The binder covers a mostly helical surface of DndE, a DNA sulfur modification protein from Pseudomonadota. Hydrophobic and aromatic side chains line this surface, with charged ones scattered around them.

Target sequence: MTIDNVRVSKQGRDQLSRLKARTGIGQWNILCRWALCISLAEEGNPRAVAGGERPIEMTWRTFGGEYADVYLAMITERCAHDGLELSPSVLSEQLHAHIHRGIGYLAGDPSIKSIDHLIQKALAVSHGDRAPT

Starting binder, a 65-residue miniprotein: MKFRKKKKRFIKKVEKKIEKRKDKKKIKQKILKKMKKKLKKNEEEEIDFLTFIRFMMLIEFILFI

Structure prediction before any mutation:
């Protein structure tokens, strides 16, 4: 397996906790998979995650669940599109950067007040004029 | 790994699960209808990356939330 673990910063954990309260989704892996998708749909390369504590850690299998291989393919395809190396270290770095950017986008979006609002955001991904949509 | 092949295999697998699903929530039924329409088109064309990302998020909602 190319990526062994998914680790979330202290700030990311705090943001996920707020998202849990808003949406009722109690599973970190589900929220992190949504965060990954939101970031993969955005233009521009995400910033590297700052060093520090990682209070949330899950195995890759726990993160991806039944569709772990699909999520790996998605991050690999995005990295290829971005012209990045497809080495395990680059894929892991980019996965974590995208997850953290996605967590920030979701937590910082004042319109996401319930699970219904989260779904409306997902429906907008391919219909928005946002780059890259 | 060949992303094009993974997309097609995944979409067929999800289509089967969606066809068997009897979710009575109105928002899930609306989303299921949209996904079935897109999956029918996908049988004739390759689905682009952004549309596939949207499917993954909607699949998470329908199947796991």
């Amino acid at each position: 397996m190319t990526i062994d673990n998914v680790r979330v910063s202290k700030q990311g954990r705090d943001q996920l906790s707020r998202l849990k309260a808003r949406t009722g989704i109690g599973q970190w892996n589900i929220l992190c998979r949504w965060a990954l998708c939101i970031s993969l749909a955005e233009e521009g390369n995400p910033r590297a995650v700052a060093g520090g504590e990682r209070p949330i850690e899950m195995t890759w299998r726990t993160f991806g669940g039944e569709y772990a291989d699909v999520y790996l393919a998605m991050i690999t395809e995005r990295c290829a599109h971005d012209g990045l190396e497809l080495s395990p270290s680059v894929l892991s770095e980019q996965l974590h950067a995208h997850i953290h950017r996605g967590i920030g986008y979701l937590a910082g979006d004042p319109s996401i007040k319930s699970i219904d609002h989260l779904i409306q955001k997902a429906l907008a991904v391919s219909h928005g004029d946002r780059a890259p949509t | 790994m060949k992303f094009r092949k993974k997309k097609k295999r995944f979409i067929k697998k999800v289509e089967k699960k969606i066809e068997k699903r009897k979710d009575k929530k109105k928002i899930k039924q609306k989303i299921l209808k949209k996904m079935k329409k897109k999956l029918k088109k996908n049988e004739e064309e390759e689905i682009d990356f952004l549309t596939f990302i949207r499917f993954m998020m909607l699949i998470e909602f329908i199947l796991f939330i």

The binder's third helix lies across target W34, C37, A41, V70, M74 and A122, while its first helix runs past target E66, Y67 and A73. Every structure and outcome here is computed, not measured. All mutations are in the binder, and each mutant is compared with its parent, the best design so far.

We begin with F49Y and F52R, both in the third helix. F49 rests against target M74, E77 and R78, and F52 covers target V70 and M74. The pair is predicted to weaken binding sharply, and the complex can no longer be modelled with confidence. A charged arginine over two hydrophobic residues is a likely problem, though the tyrosine may contribute.

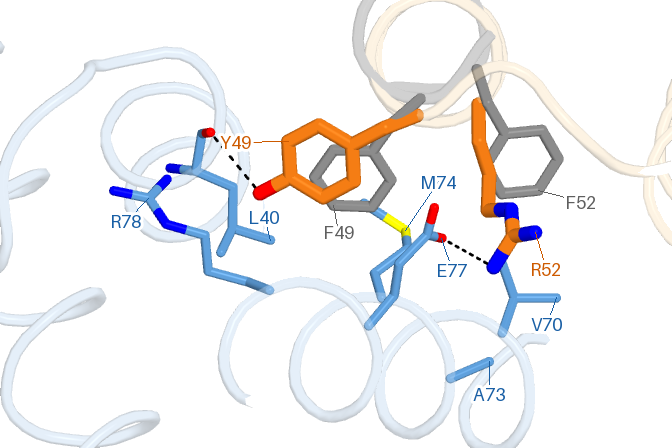
F49Y and F52R near target V70, M74, E77 and R78, with old side chains in gray, new ones in orange and target residues in blue. Here and below, any dashes link polar atoms that lie close in one sampled model; the description keeps to bonds found in a majority of the models.

The next mutant combines F3Y with I53S. F3 lies on target A73, M74 and E77, while I53 sits against target C37, L40 and A41. It ranks lower, and its placement is uncertain. Serine is small and polar, so it probably leaves a hydrophobic patch poorly covered, but its effect cannot be separated from that of F3Y.

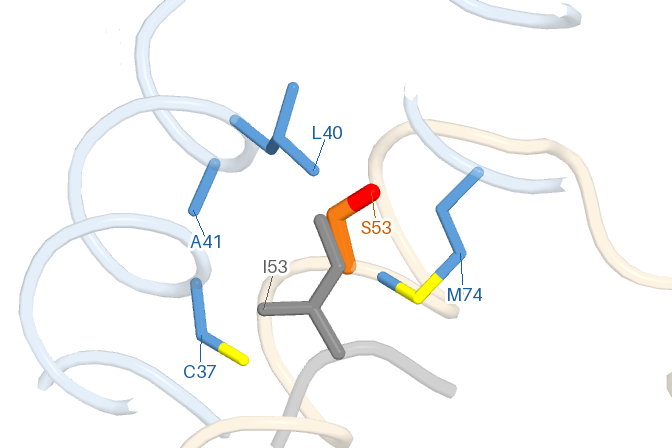
I53S beside target C37, L40, A41 and M74.

K13D and T51E change two residues at the fringe, which only graze target E66 and S126, respectively. Together they are predicted to strengthen binding. D13 makes a hydrogen bond to target Y67, although it also brings a negative charge close to target E66, and E51 finds no regular partner. The hydrogen bond may help, but these contacts do not fully explain the gain. This mutant becomes the parent.

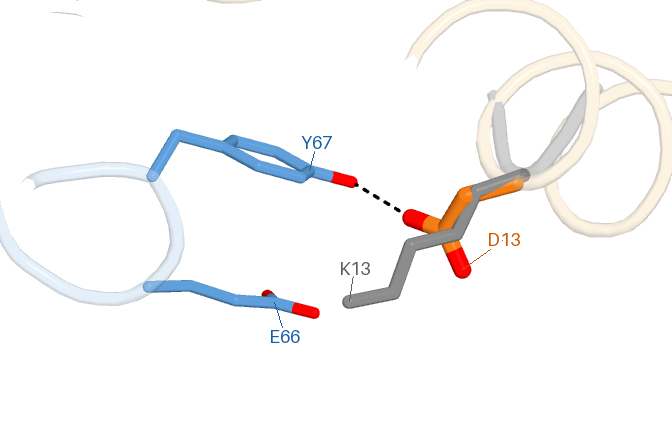
K13D with target E66 and Y67.

V14N and K17E both fall in the first helix. V14 brushes target Y67, and K17 forms a salt bridge with target E66 and a hydrogen bond to Y67. The mutant ranks far lower. Neither new residue keeps hold of the target, and binder D13 loses its hydrogen bond too. Reversing the charge opposite E66 plausibly turns attraction into repulsion.

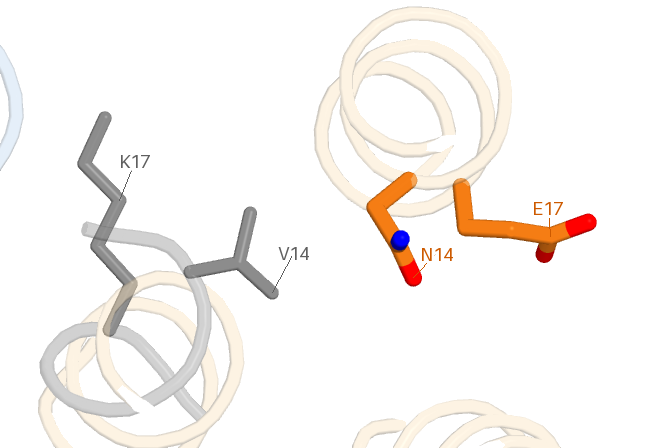
K17E and V14N, with the old binder laid onto the new pose and no target residue close enough to draw.

K6N comes with R54I. In the parent, K6 pairs with target D69 and touches A73, while R54 lies along target L123 and V125 and hydrogen-bonds to S126. Predicted binding is much weaker, with no reliable arrangement of the two chains. Asparagine lacks the charge for the salt bridge and isoleucine's side chain cannot hydrogen-bond, so either loss could matter.

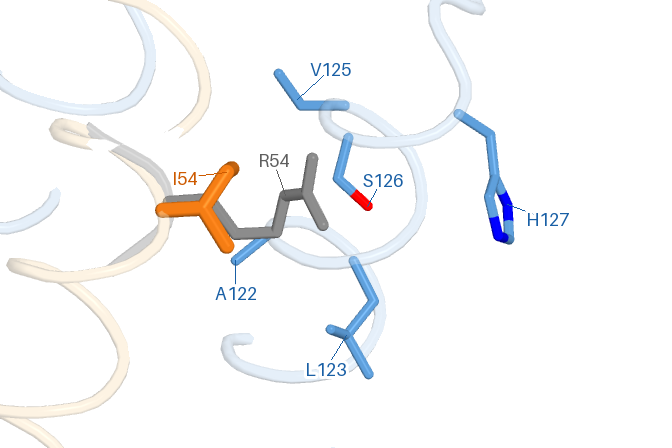
R54I near target A122, L123, V125 and S126.

K17R and I31Q alter the lysine that holds target E66 and Y67, and a second-helix isoleucine that touches target I119. This combination ranks far below the parent, and the model cannot settle how it docks. Since arginine keeps the positive charge, suspicion falls on the polar glutamine, which might disturb hydrophobic packing. Arginine's different shape could also be responsible.

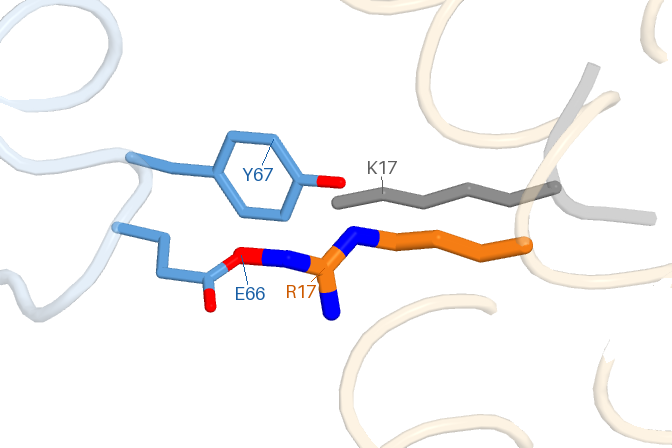
K17R with target E66 and Y67.

Another mutant pairs K17E, again replacing the partner of target E66, with L50K, replacing a leucine against target A41. It is predicted to weaken binding. K50 reaches target E43 for a new salt bridge, and binder R9 gains one with target D69, but E17 has no lasting contact. The new charge pairs apparently do not make up for what the original lysine and leucine provide.

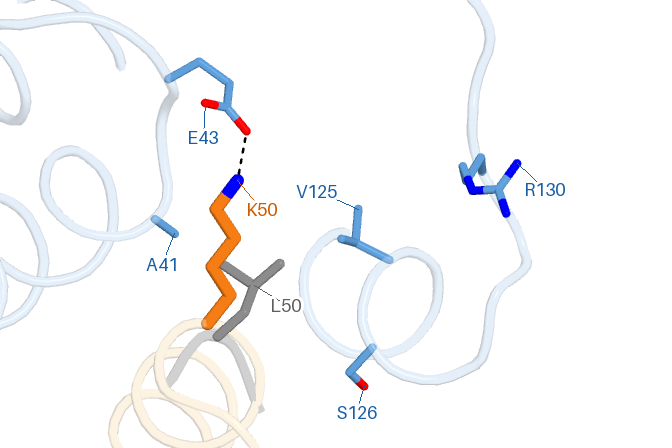
L50K among target A41, E43, V125 and R130.

F10H and D13S both act near target Y67: F10 leans on it and on target V70, and D13 hydrogen-bonds to it. The ranking falls steeply, and the predicted pose is too uncertain to interpret. Histidine keeps a ring but is much more polar than phenylalanine, which may suit this hydrophobic spot poorly.

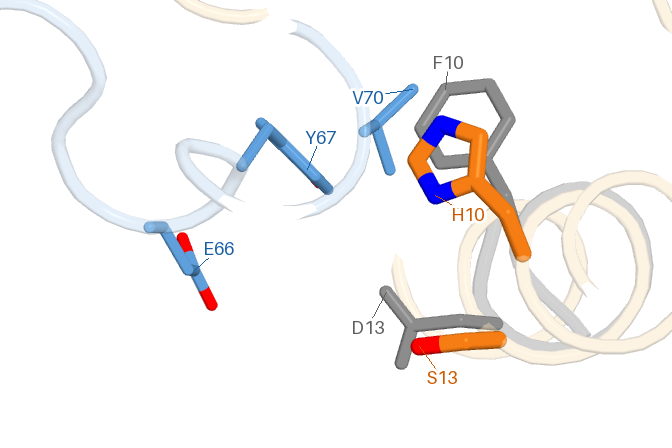
F10H and D13S near target E66, Y67 and V70.

F10R and D13T replace the same two residues, with their contacts to target Y67 and V70. This mutant also ranks much lower. The binder shifts, neither new side chain stays on the target, and binder F3 comes away from target A73, M74 and E77. A nonpolar residue at position 10 may help seat the whole first helix, although position 13 changes in both of these mutants.

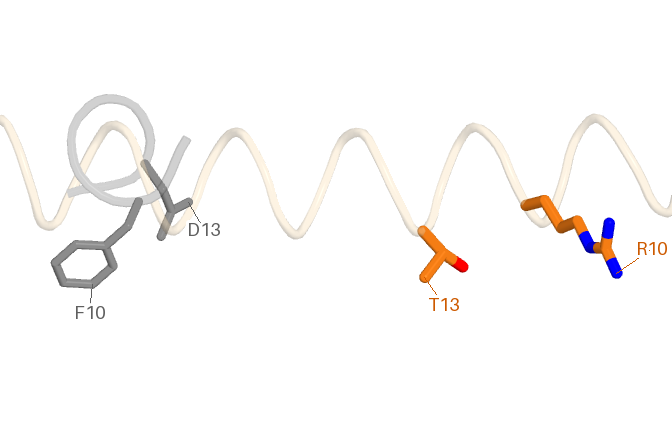
D13T and F10R, with the old binder laid onto the new pose and no target residue within drawing range.

F10I changes the residue on target Y67 and V70 once more, this time alongside I65M at the binder's tail, where I65 touches target I25, I30, W34 and I115. The mutant is predicted to strengthen binding. I10 keeps both of phenylalanine's partners, while M65 makes no consistent contact. Binder R9 gains a salt bridge to target D69, and binder I53 reaches target M74, though the hydrogen bonds from D13 and K17 to target Y67 disappear. Position 10 seems to need hydrophobic character more than a ring. Both mutations carry forward, with the credit unresolved.

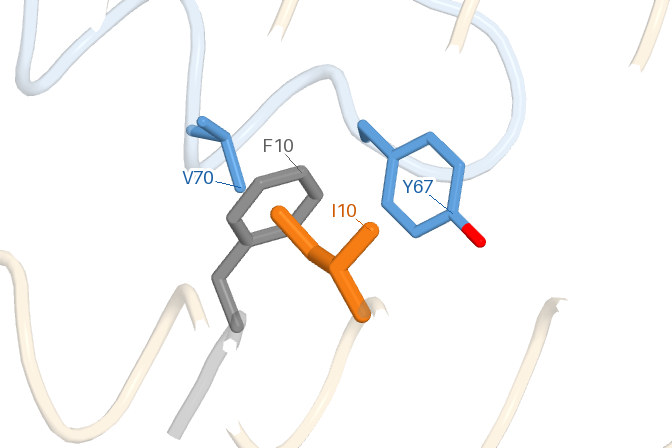
F10I against target Y67 and V70.

I53V, on its own, trims one carbon from a side chain that now touches target C37, L40, A41 and M74. The ranking is essentially unchanged. Valine keeps C37 and M74 but no longer reaches L40 or A41, suggesting that a slightly smaller branched hydrophobe is enough. The parent keeps its isoleucine.

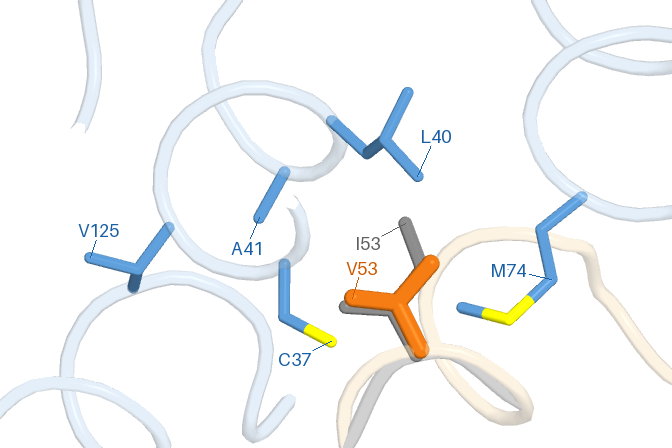
I53V among target C37, L40, A41 and M74.

R9P and F52V replace the arginine paired with target D69 and the ring over target V70 and M74. A large weakening of binding is predicted, and no trustworthy complex emerges. Proline removes the charge and tends to break helices, while valine covers less surface than phenylalanine. Either could account for the result.

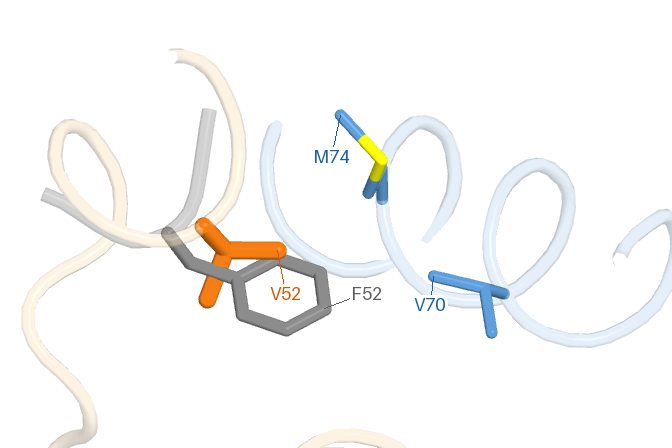
F52V beside target V70 and M74.

F3L and F52A remove both of the rings that flank target M74, with F3 also touching target A73 and E77, and F52 touching V70. The mutant ranks below its parent. L3 only skims target V70 and A73, and A52 falls out of contact. Both replacements are nonpolar, so the likely shortfall is size.

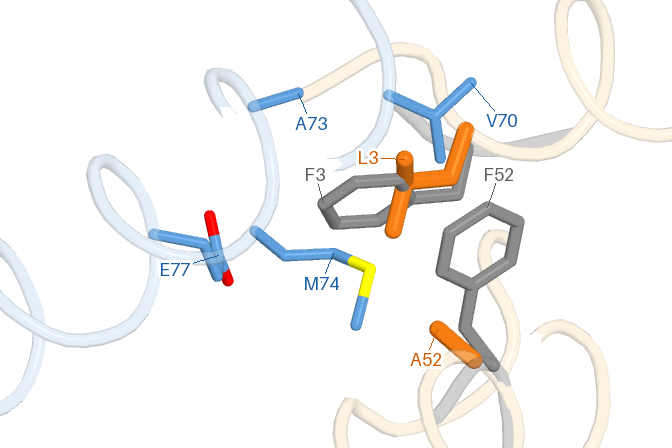
F3L and F52A around target V70, A73, M74 and E77.

I10Y arrives with E60L. I10 touches target Y67 and V70, while E60 lies against target R33 and W34, forming a salt bridge with R33 and a hydrogen bond to target Y71. The pair is predicted to weaken binding greatly. Y10 retains its neighbors and L60 still meets R33 and W34, but the salt bridge and hydrogen bond are gone. That points to the glutamate's polar interactions, without ruling out a cost from the tyrosine.

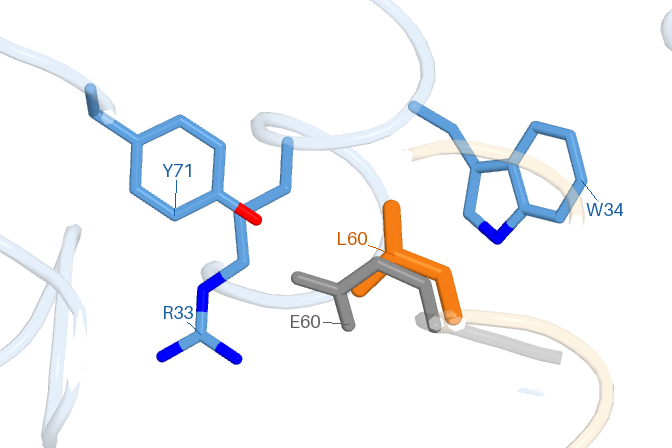
E60L with target R33, W34 and Y71.

K17L is a single mutation of the lysine that bridges to target E66. It ranks lower. Leucine does not engage the target, and new contacts from binder R9 to target Y67 and the E66 backbone fail to compensate. With no second mutation involved, this is direct evidence that the predictions favor lysine here, probably for its salt bridge.

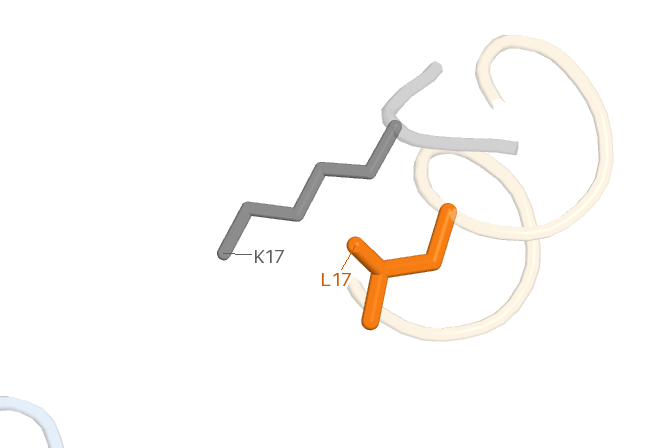
K17L, with the old binder laid onto the new pose and no target residue near enough to show.

I53L and M57R sit in the middle of the third helix. I53 touches target C37, L40, A41 and M74, and M57 nestles among target W34, C37, I38 and A122. Predicted binding weakens drastically, and the binder's position becomes unclear. Burying arginine's charge in such a nonpolar pocket is the likelier cause, though leucine's different branching may also fit poorly.

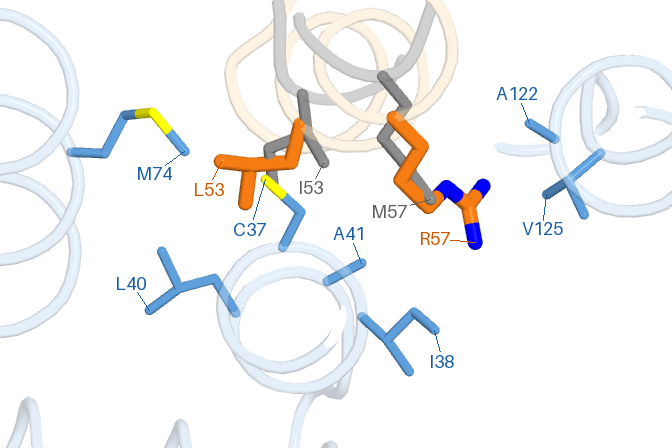
M57R and I53L near target C37, I38, A41, M74 and A122.

M35Y changes a second-helix residue that has no regular contact with the target. The mutant ranks higher and becomes the parent. Y35 also stays off the target, and the only new contact is between binder M1 and target T76. The contacts do not explain the gain, which might come indirectly through the binder's own fold.

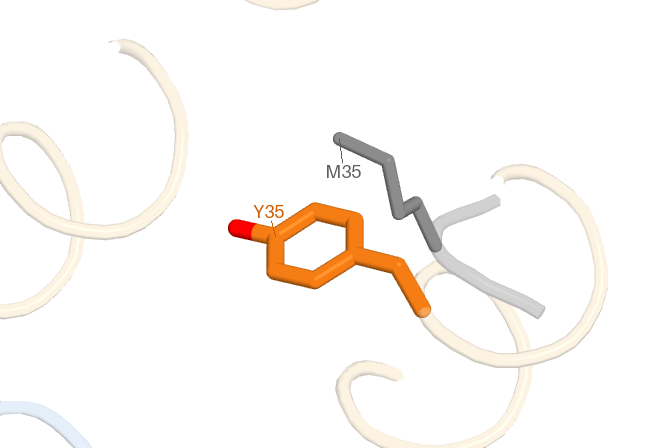
M35Y, with no target residue close enough to draw.

R54Q and F64N lie toward opposite ends of the third helix. R54 now touches and hydrogen-bonds to target S126, and F64 rests on target I25 and I115. The two are predicted to strengthen binding. Q54 stays against S126 without the hydrogen bond, N64 meets target I30, and binder D48 gains a salt bridge to target R130. Removing a positive charge near R130 may make that pairing easier, though neither mutation is tested alone. Both are kept.

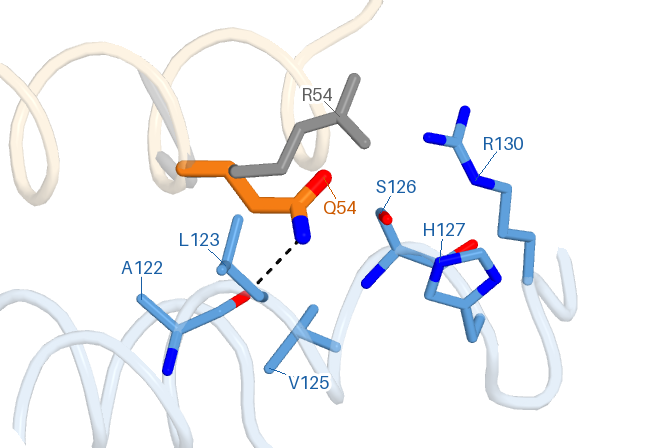
R54Q near target V125, S126 and R130.

D48T and F52K replace that new partner of target R130 and the ring on target V70 and M74. This mutant ranks far lower. T48 loses touch with the target, and K52 forms a salt bridge with target E77 instead of covering the hydrophobic patch. Binder F3 also loses target A73, M74 and E77. The new charge pair seems a poor exchange for the lost packing and the bridge to R130.

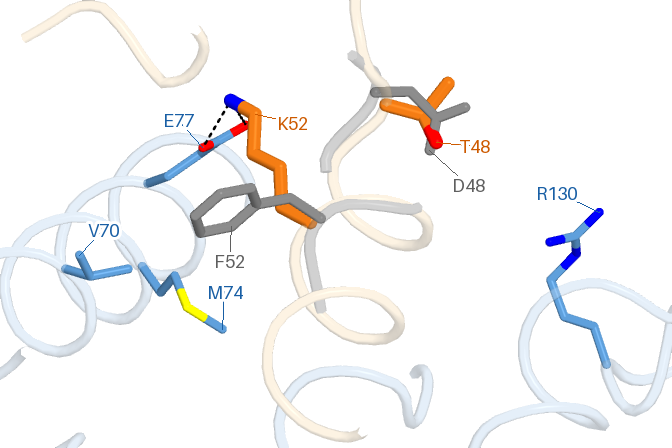
F52K and D48T with target V70, M74, E77 and R130.

The best design overall is therefore the mutant that added R54Q and F64N, which also inherits K13D, T51E, F10I, I65M and M35Y. It ranks far higher than the starting binder, and its interface is modelled with confidence.

Final sequence: MKFRKKKKRIIKDVEKKIEKRKDKKKIKQKILKKYKKKLKKNEEEEIDFLEFIQFMMLIEFILNM

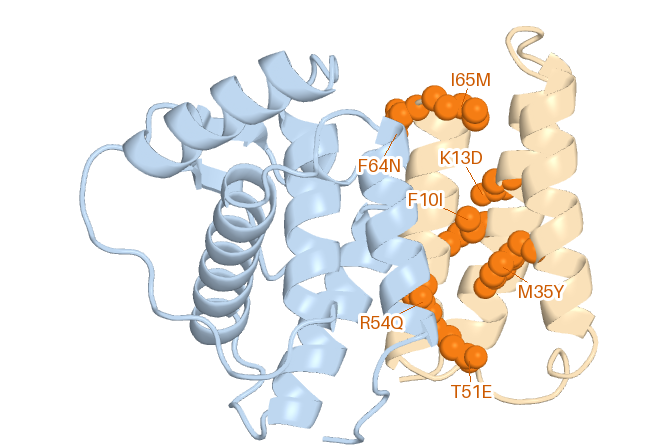
The final complex, with the target in pale blue, the binder in pale orange and side chains that differ from the start as orange spheres.

For this target, the predictions favor a hydrophobic center with well-matched charges around it. Binder F3, F49, F52 and M56 surround target M74, and every mutant that replaces F52 with a smaller or charged residue ranks lower, though always with a second mutation. Position 53 accepts isoleucine or valine over target C37, M57 fills the nonpolar pocket by target W34 and I38, and F61 covers target I115 and I119. Position 10 suits isoleucine or phenylalanine against target Y67 and V70.

Among the polar contacts, the predictions favor binder K17 opposite target E66, and E60 between target R33 and Y71. The best design also pairs binder R9 with target D69, and binder D48 and E51 with target R130, while positions 54 and 64 can take neutral polar side chains. The changes to avoid are putting charged or polar residues in the hydrophobic center, shrinking the rings around target M74, and giving up an established salt bridge or nonpolar contact just to make a new charge pair elsewhere.